# Fitting a nanobody to the strands and loops of microsporidian Rpb8

A binder for this site on Rpb8, an RNA polymerase subunit from Microsporidia, faces a mixed chemical problem. Acidic, basic and hydroxyl-bearing side chains lie among aliphatic ones on a surface of β-strands and short loops. The binder, a 121-residue nanobody, must cover the nonpolar groups without depriving the polar ones of partners.

Target: MQILVDTFRLSAIDKDGKLYSNVSRAHMESTDSSLVLDYNSVLCKLESGHTVEIRILKGFNDNIECHYLMHGKVYCVDNKGSRTILKASFGGLLLIIDSPREKINSIRDKDEITLALTFM

Starting nanobody: QVQLQESGGGLVQAGGSLRLSCAASGRSISIFTLGWYRQAPGKERELVATIFIDGSEEYADSVRGRFTIARDNAKNTVYLQMNSLNPEDTAVYYCNAREPATLDRPSEHYWGQGTQVTVSS

The predicted pose of the binder on its target:
């Protein structure tokens, strides 16, 4: 089940420096959402100016056509007014999404998720 | 924080053009994703156009090809050029600035007061 499908633009990569040599942190924006993502920078080469499709699916799913994929678990869903803050971890790599509540209202804490990223 | 003030609205005949301005004060617009929204009477507020930090643009289907969003970082102002206006474009137009989320805080949204655009047939 798809939780979120949206197109994001990178606004920054590693703006506060790198935590580890093979991990980068991307800051991304869509028309109505904001996202921070840790990713394996050896396997995924994001650059400023990239447009990427982000898909988040409930459950683990390896049968997805994409350029980069991670399995993880939600550890926070915070509903504040018309917005929802979703936080997930992919073996220690973090995802934070700030989105309209109606886009991600079917997700719960401890849900397993798949994140798929496609360069556009 | 940042304060946004729209101007340039008014009454215009169908087929005409208007240019809306949104002047920002307090902080530079260069760090925001900027947008124009509109709300017609009895309808929900809808996104019209977005300009991202990297300069790329997105438009609602109803205005694509007729409206153009632009930012001028030196003047700390974002614009909406509206061409080929029709009565269905009648609405209050709002400027929005969105600050990206960080690990420590959610995205912050800032709104202007709105400017009325009325298109007569």
């Amino acid at each position: 089940m798809q939780i979120l499908v949206d197109t994001f633009r990178l606004s920054a990569i590693d703006k506060d420096g790198k935590l580890y040599s093979n991990v980068s942190r991307a800051h991304m924006e869509s028309t109505d959402s904001s996202l921070v993502l840790d990713y394996n920078s050896v396997l995924c080469k994001l650059e400023s100016g990239h447009t990427v499709e982000i898909r988040i699916l409930k459950g683990f799913n390896d049968n997805i056509e994409c350029h980069y994929l991670m399995h993880g678990k939600v550890y926070c869903v915070d509903n504040k007014g018309s917005r929802t803050i979703l936080k997930a971890s992919f073996g220690g790599l973090l995802l934070i999404i700030d989105s309209p509540r109606e886009k991600i209202n079917s997700i719960r804490d401890k849900d397993e998720i798949t994140l798929a990223l496609t360069f556009m | 924080q940042v304060q946004l003030q729209e101007s340039g609205g008014g009454l215009v005949q169908a087929g005409g053009s208007l240019r809306l301005s949104c002047a920002a004060s307090g902080r530079s617009i260069s760090i925001f994703t900027l947008g124009w929204y509109r709300q017609a009477p009895g309808k929900e507020r809808e996104l019209v156009a977005t300009i991202f930090i990297d300069g790329s643009e997105e438009y609602a289907d109803s205005v694509r090809g007729r409206f153009t969003i632009a930012r001028d970082n030196a003047k700390n102002t974002v614009y909406l050029q509206m061409n080929s206006l029709n009565p269905e474009d009648t609405a209050v137009y709002y400027c929005n600035a969105r600050e990206p989320a960080t690990l420590d805080r959610p995205s912050e949204h800032y709104w202007g007061q709105g400017t009325q655009v009325t298109v007569s047939s």

Numbering is sequential along each chain, with no antibody scheme applied. All structures and outcomes here are computed, and none is measured in an assay. Each variant is compared with the parent sequence, the best design at that point, and every swap is in the binder.

## CDR2 and the surface around Arg9 and Thr31

The first variant, Phe52Tyr, underperforms the starting sequence in silico. In CDR2, Phe52 rests against the target's Arg9, Glu29, Ser30 and Thr31, whereas the tyrosine variant cannot be placed reliably on the target. Polar neighbours do not guarantee a partner for an added hydroxyl, which may be crowded or stripped of water here.

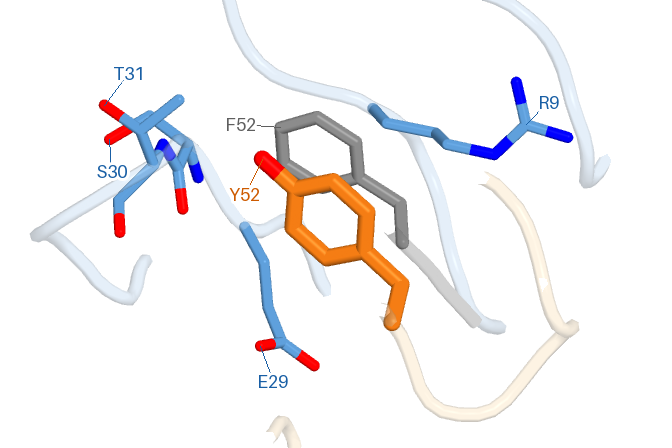
Phe52Tyr beside target Arg9, Glu29, Ser30 and Thr31, with the old side chain gray, the new one orange and target residues blue. Throughout, dashed lines are the polar contacts of just the one model drawn; some don't hold up in repeat predictions, and the text doesn't count them.

Glu58Tyr outperforms the parent sequence by a wide margin and is carried forward. The CDR2 glutamate lies against target Thr31 and forms a salt bridge with Arg9, while tyrosine keeps only the Thr31 contact. Elsewhere, binder Ile53 reaches target Ser11, and binder Leu103 leaves Val36. An exposed salt bridge often gains little over hydration, so an aromatic face against threonine may be the better use of this position.

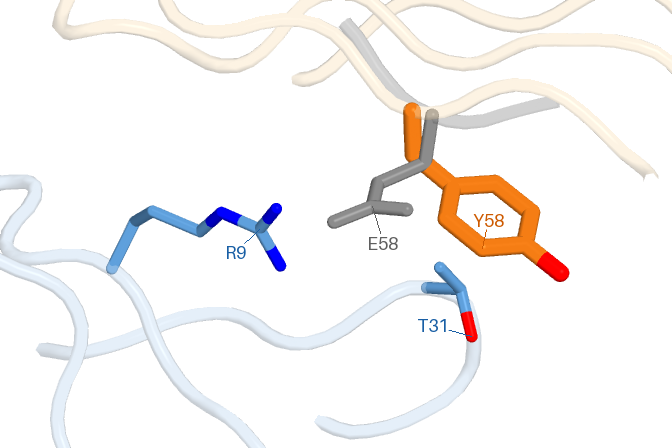
Glu58Tyr with target Arg9 and Thr31.

## CDR3 at Ser34 and Asp98

With Ala101Gly, the design underperforms severely. Ala101 in CDR3 hydrogen-bonds through its backbone to target Ser34, and the glycine variant has no dependable binding geometry. Glycine could make the same bond, so the likelier losses are the methyl group's bulk and its restraint on the loop.

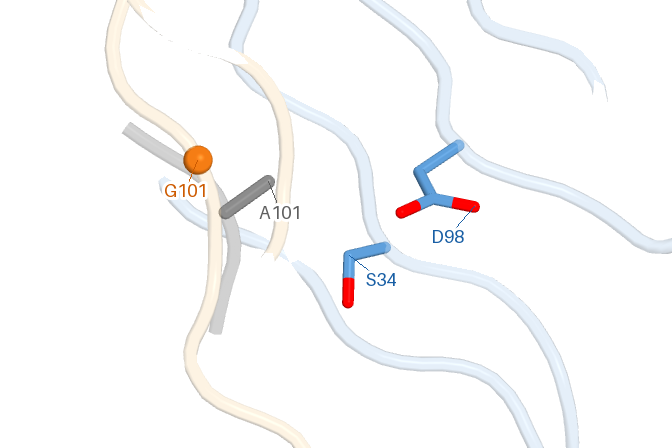
Ala101Gly near target Ser34 and Asp98.

Ser107Ala also underperforms by a large margin. Like serine, alanine at this CDR3 position touches target Asp98 and bonds to it through the backbone. Binder Ile53 loses Ser11, but binder Arg98 gains a hydrogen bond to the Ser33 backbone, and Leu103 adds Val36 and Leu94. These contacts do not explain so large a drop, although a hydroxyl is a natural neighbour for a carboxylate.

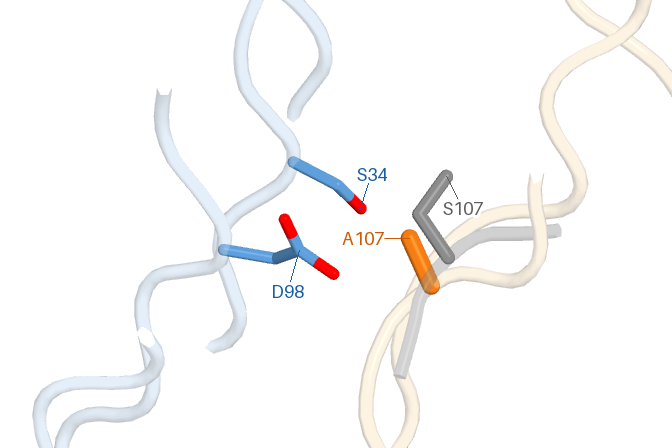
Ser107Ala with target Ser34 and Asp98.

## The CDR2 side chains facing Arg9

The swap Ser56Ala underperforms in silico. Serine's hydrogen bond to target Arg9 gives way to simple packing, binder Asp54 forms a salt bridge with that arginine, and Leu103 reaches Leu94. Binder Ile53 again loses Ser11. A methyl group may offer too little surface to repay the lost bond.

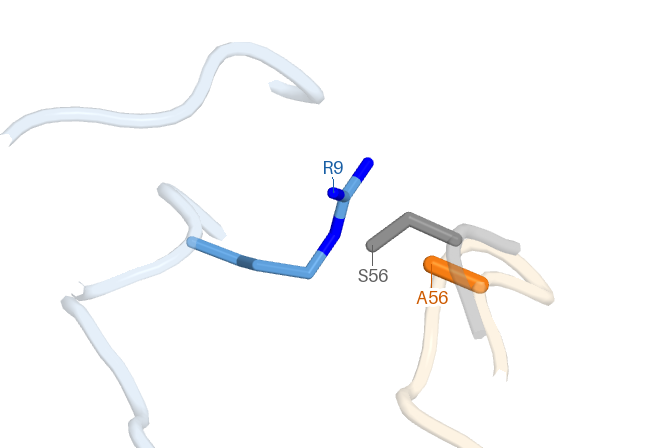
Ser56Ala next to target Arg9.

Phe52Trp heavily underperforms the parent sequence. The phenyl ring's fit against target Arg9 and the Glu29 to Thr31 stretch is replaced by an uncertain pose. Taken with the tyrosine result, this suggests a space that suits phenylalanine and accepts larger, more polar rings poorly.

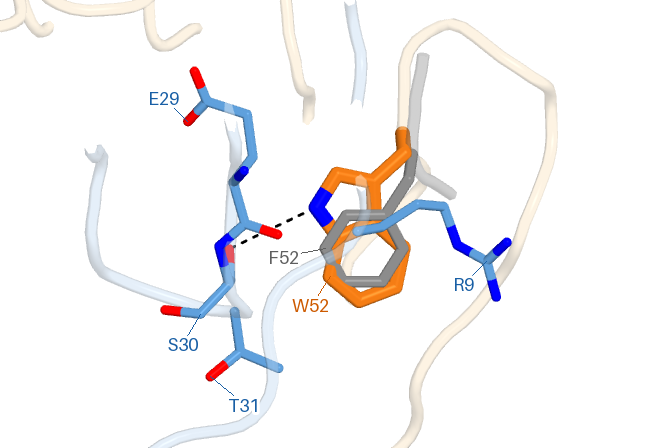
Phe52Trp among target Arg9, Glu29, Ser30 and Thr31.

## CDR3 from Glu29 to Ile85

Combining Arg98Trp/Leu103Phe/Pro106Ser gives a variant that underperforms markedly. In the parent sequence, binder Arg98 pairs with target Glu29, bonds to the backbone of Ser30 and Thr31, and lies against Asp32. Leu103 covers target Arg25 and Ile96, and Pro106 meets Ile85. No trustworthy complex emerges for the variant. Tryptophan cannot reproduce arginine's charge or its spread of hydrogen-bond donors, but the three swaps cannot be judged separately.

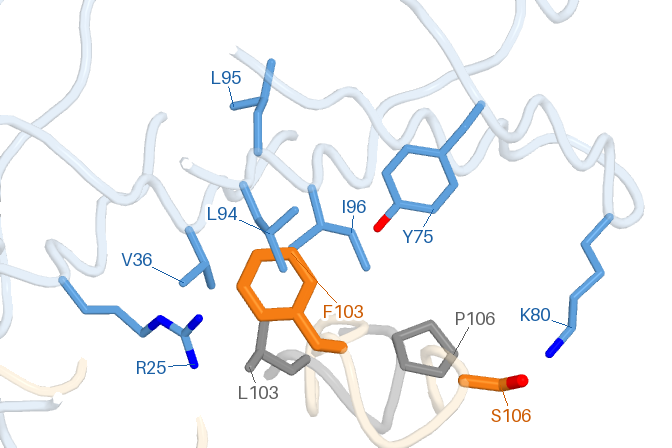
Leu103Phe and Pro106Ser, with target residues including Arg25, Val36, Leu94 and Ile96.

For Pro100Leu/Ala101Ser/Pro106Arg, the outcome is again large underperformance. The original residues contact target Glu29, Ser34 and Ile85, respectively, and the variant's placement is unresolved. Removing two prolines may loosen CDR3, and arginine is an unlikely match for isoleucine, though no single cause is established.

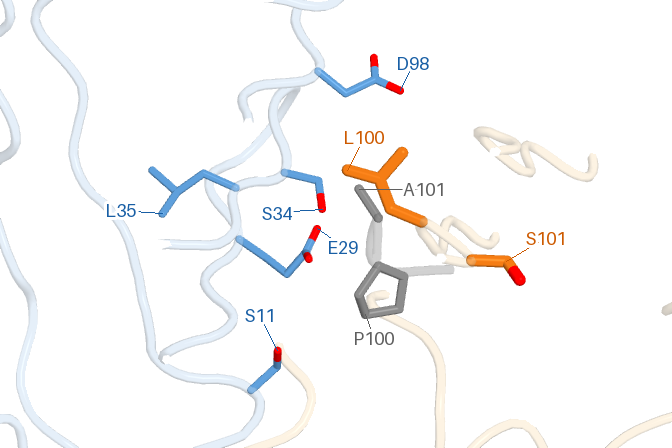
Pro100Leu and Ala101Ser laid onto the parent sequence's pose, near target Glu29, Ser34, Leu35 and Asp98.

Pro106Val alone underperforms by a wide margin. Valine is nonpolar and similar in size to the proline that lies on target Ile85, yet the prediction settles on no clear pose. Proline's ring probably matters for shaping the backbone as well as for its contact.

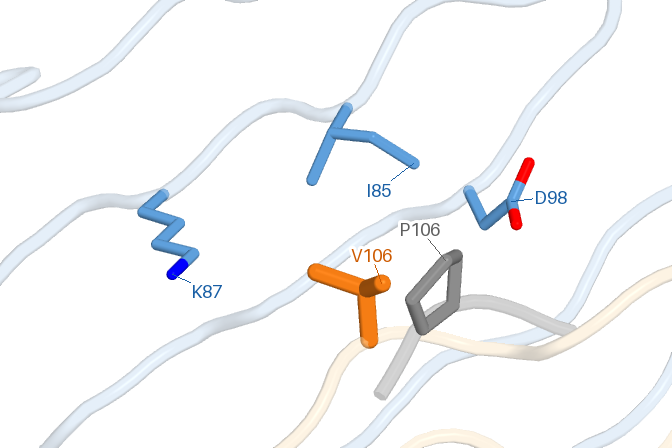
Pro106Val near target Ile85, Lys87 and Asp98.

The variant Pro100Leu/Ala101Val/Ser107Ala strongly underperforms. It alters the residues facing target Glu29, Ser34 and Asp98, and its docking is too uncertain to yield new contacts. Ser107Ala is already costly alone, so this result says little about the other two swaps.

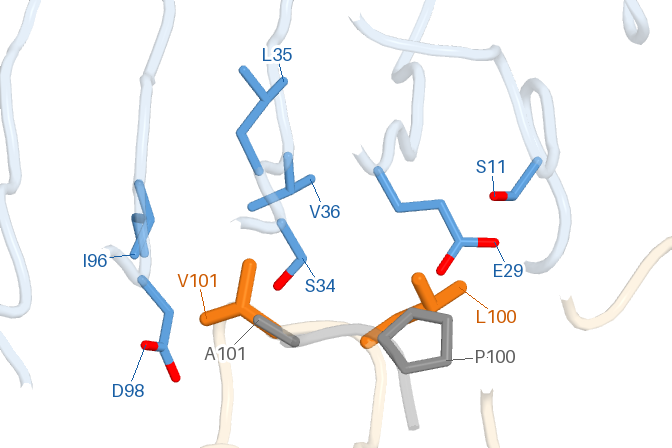
Ala101Val and Pro100Leu, with target residues including Glu29, Ser34, Leu35 and Asp98.

## Both loops across the face of the target

In silico, Phe52Met/Asp54Glu/Arg98Thr underperforms greatly. Binder Phe52 and Arg98 both engage the target's Glu29 to Thr31 stretch in the parent sequence, and Asp54 in CDR2 touches Arg9. The variant lacks a reliable pose. Losing both the flat ring and the long cation plausibly releases that stretch, although the effect of each swap is unknown.

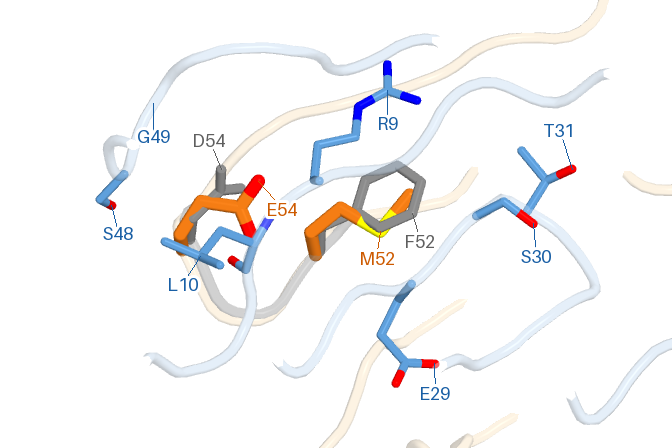
Phe52Met and Asp54Glu laid onto the parent sequence's pose, near target Arg9, Glu29, Ser30 and Thr31.

Asp54Arg/Leu103Met/Ser107Gly underperforms, though less sharply. Residue 54 moves from target Arg9 to Ser11 and Ser48, perhaps because like charges repel. Met103 keeps Arg25 and Ile96 and adds Val36 and Leu94, while Gly107 retains only its backbone bond to target Asp98. Binder Arg98 also reaches the Ser33 backbone. The wider hydrophobic contact thus brings no net benefit in this combination.

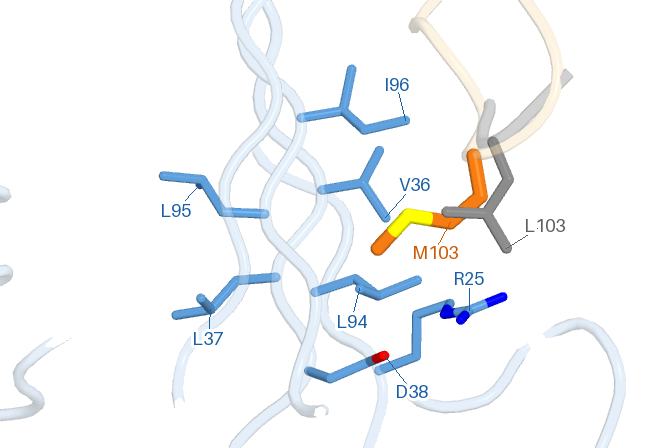
Leu103Met with target residues including Arg25, Val36, Leu94 and Ile96.

## The Ser34 and Asp98 strands and the Arg9 flank

Ser107Arg underperforms the parent sequence by a large margin. Serine sits against target Asp98, and although arginine might seem a good partner for that acid, the variant finds no well-defined position. The long side chain may not fit where the backbone approaches so closely, and the target's nearby Arg83 could repel it.

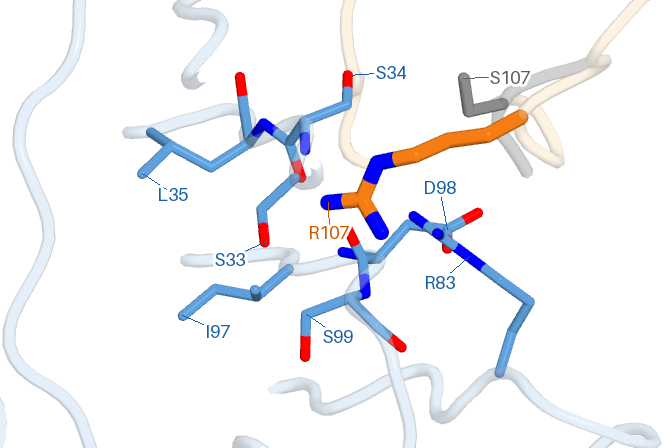
Ser107Arg laid onto the parent sequence's pose, near target Ser34, Arg83 and Asp98.

On its own, Ala101Val outperforms in silico and joins the parent sequence. Valine preserves the backbone hydrogen bond to target Ser34 and adds packing against Ser34, Leu35 and Asp98. The progression from glycine through alanine to valine suggests a space that rewards compact nonpolar bulk, and β-branching also favors the extended backbone suited to lying along a strand. Binder Arg98 gains the Ser33 backbone bond, but that also appears in underperforming variants. The earlier triple containing Ala101Val probably suffers from its other swaps.

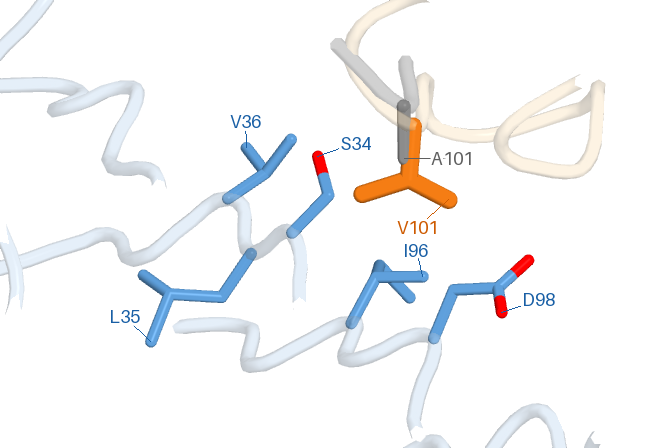
Ala101Val with target Ser34, Leu35, Val36, Ile96 and Asp98.

Ser56Trp/Pro100Gly/Glu108Arg outperforms the valine-bearing parent sequence, and all three swaps are kept. Ser56 by now only grazes target Arg9, whereas tryptophan lies against it, possibly in a cation–π interaction. Residue 100 just brushes target Glu29 and Ser34 as either proline or glycine, and neither residue at CDR3 position 108 holds a consistent contact. Binder Asp54 now meets Arg9 and forms a salt bridge, and Pro106 regains Ile85. The indole is the most visible change, but no variant separates it from altered loop flexibility or charge.

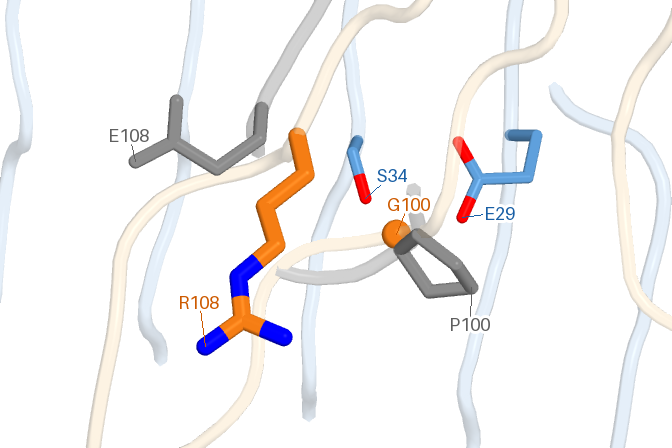
Pro100Gly and Glu108Arg, with target Glu29 and Ser34.

## What the site asks of a binder

The best design overall carries Ser56Trp/Glu58Tyr/Pro100Gly/Ala101Val/Glu108Arg. It far outperforms the starting nanobody in silico, and its interface is predicted with confidence.

Final nanobody: QVQLQESGGGLVQAGGSLRLSCAASGRSISIFTLGWYRQAPGKERELVATIFIDGWEYYADSVRGRFTIARDNAKNTVYLQMNSLNPEDTAVYYCNAREGVTLDRPSRHYWGQGTQVTVSS

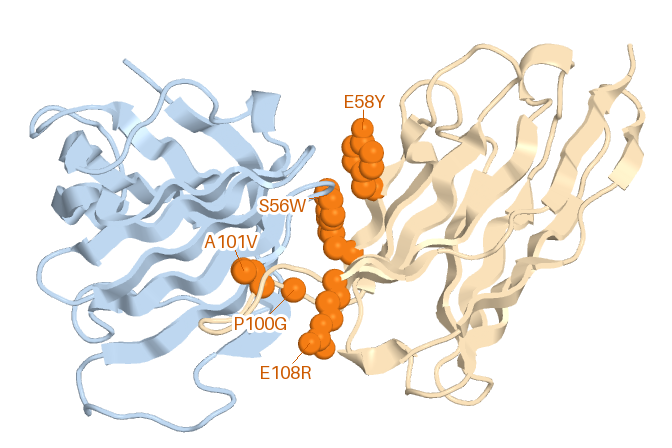
The final complex, with the target pale blue, the binder pale orange and the side chains that differ from the start as orange spheres.

On the CDR2 side, the predictions favor aromatic cover for polar target residues. Phe52 spans the target's Arg9 and Glu29 to Thr31, while Tyr58 joins framework Leu47 on Thr31. Trp56 and the acidic Asp54 attend target Arg9, although neither is tested alone, and Ile53 touches Ser11.

In CDR3, they favor a compact, branched side chain at 101, with its backbone bonded to target Ser34, and proline at 106 against Ile85. Serine suits 107, where the final model has it bonded to target Asp98 through both backbone and side chain. Binder Arg98 pairs with Glu29 and the backbone of Ser30, Thr31 and Ser33, and Leu103 covers Arg25 and Ile96. Both are worth retaining, though they are only ever swapped in combinations.

The predictions disfavor larger rings at 52, alanine at 56, glycine at 101, replacement of Pro106, and alanine or arginine at 107. At this site, close fit and loop shape appear to guide predicted binding better than simply placing an opposite charge beside each charged target residue.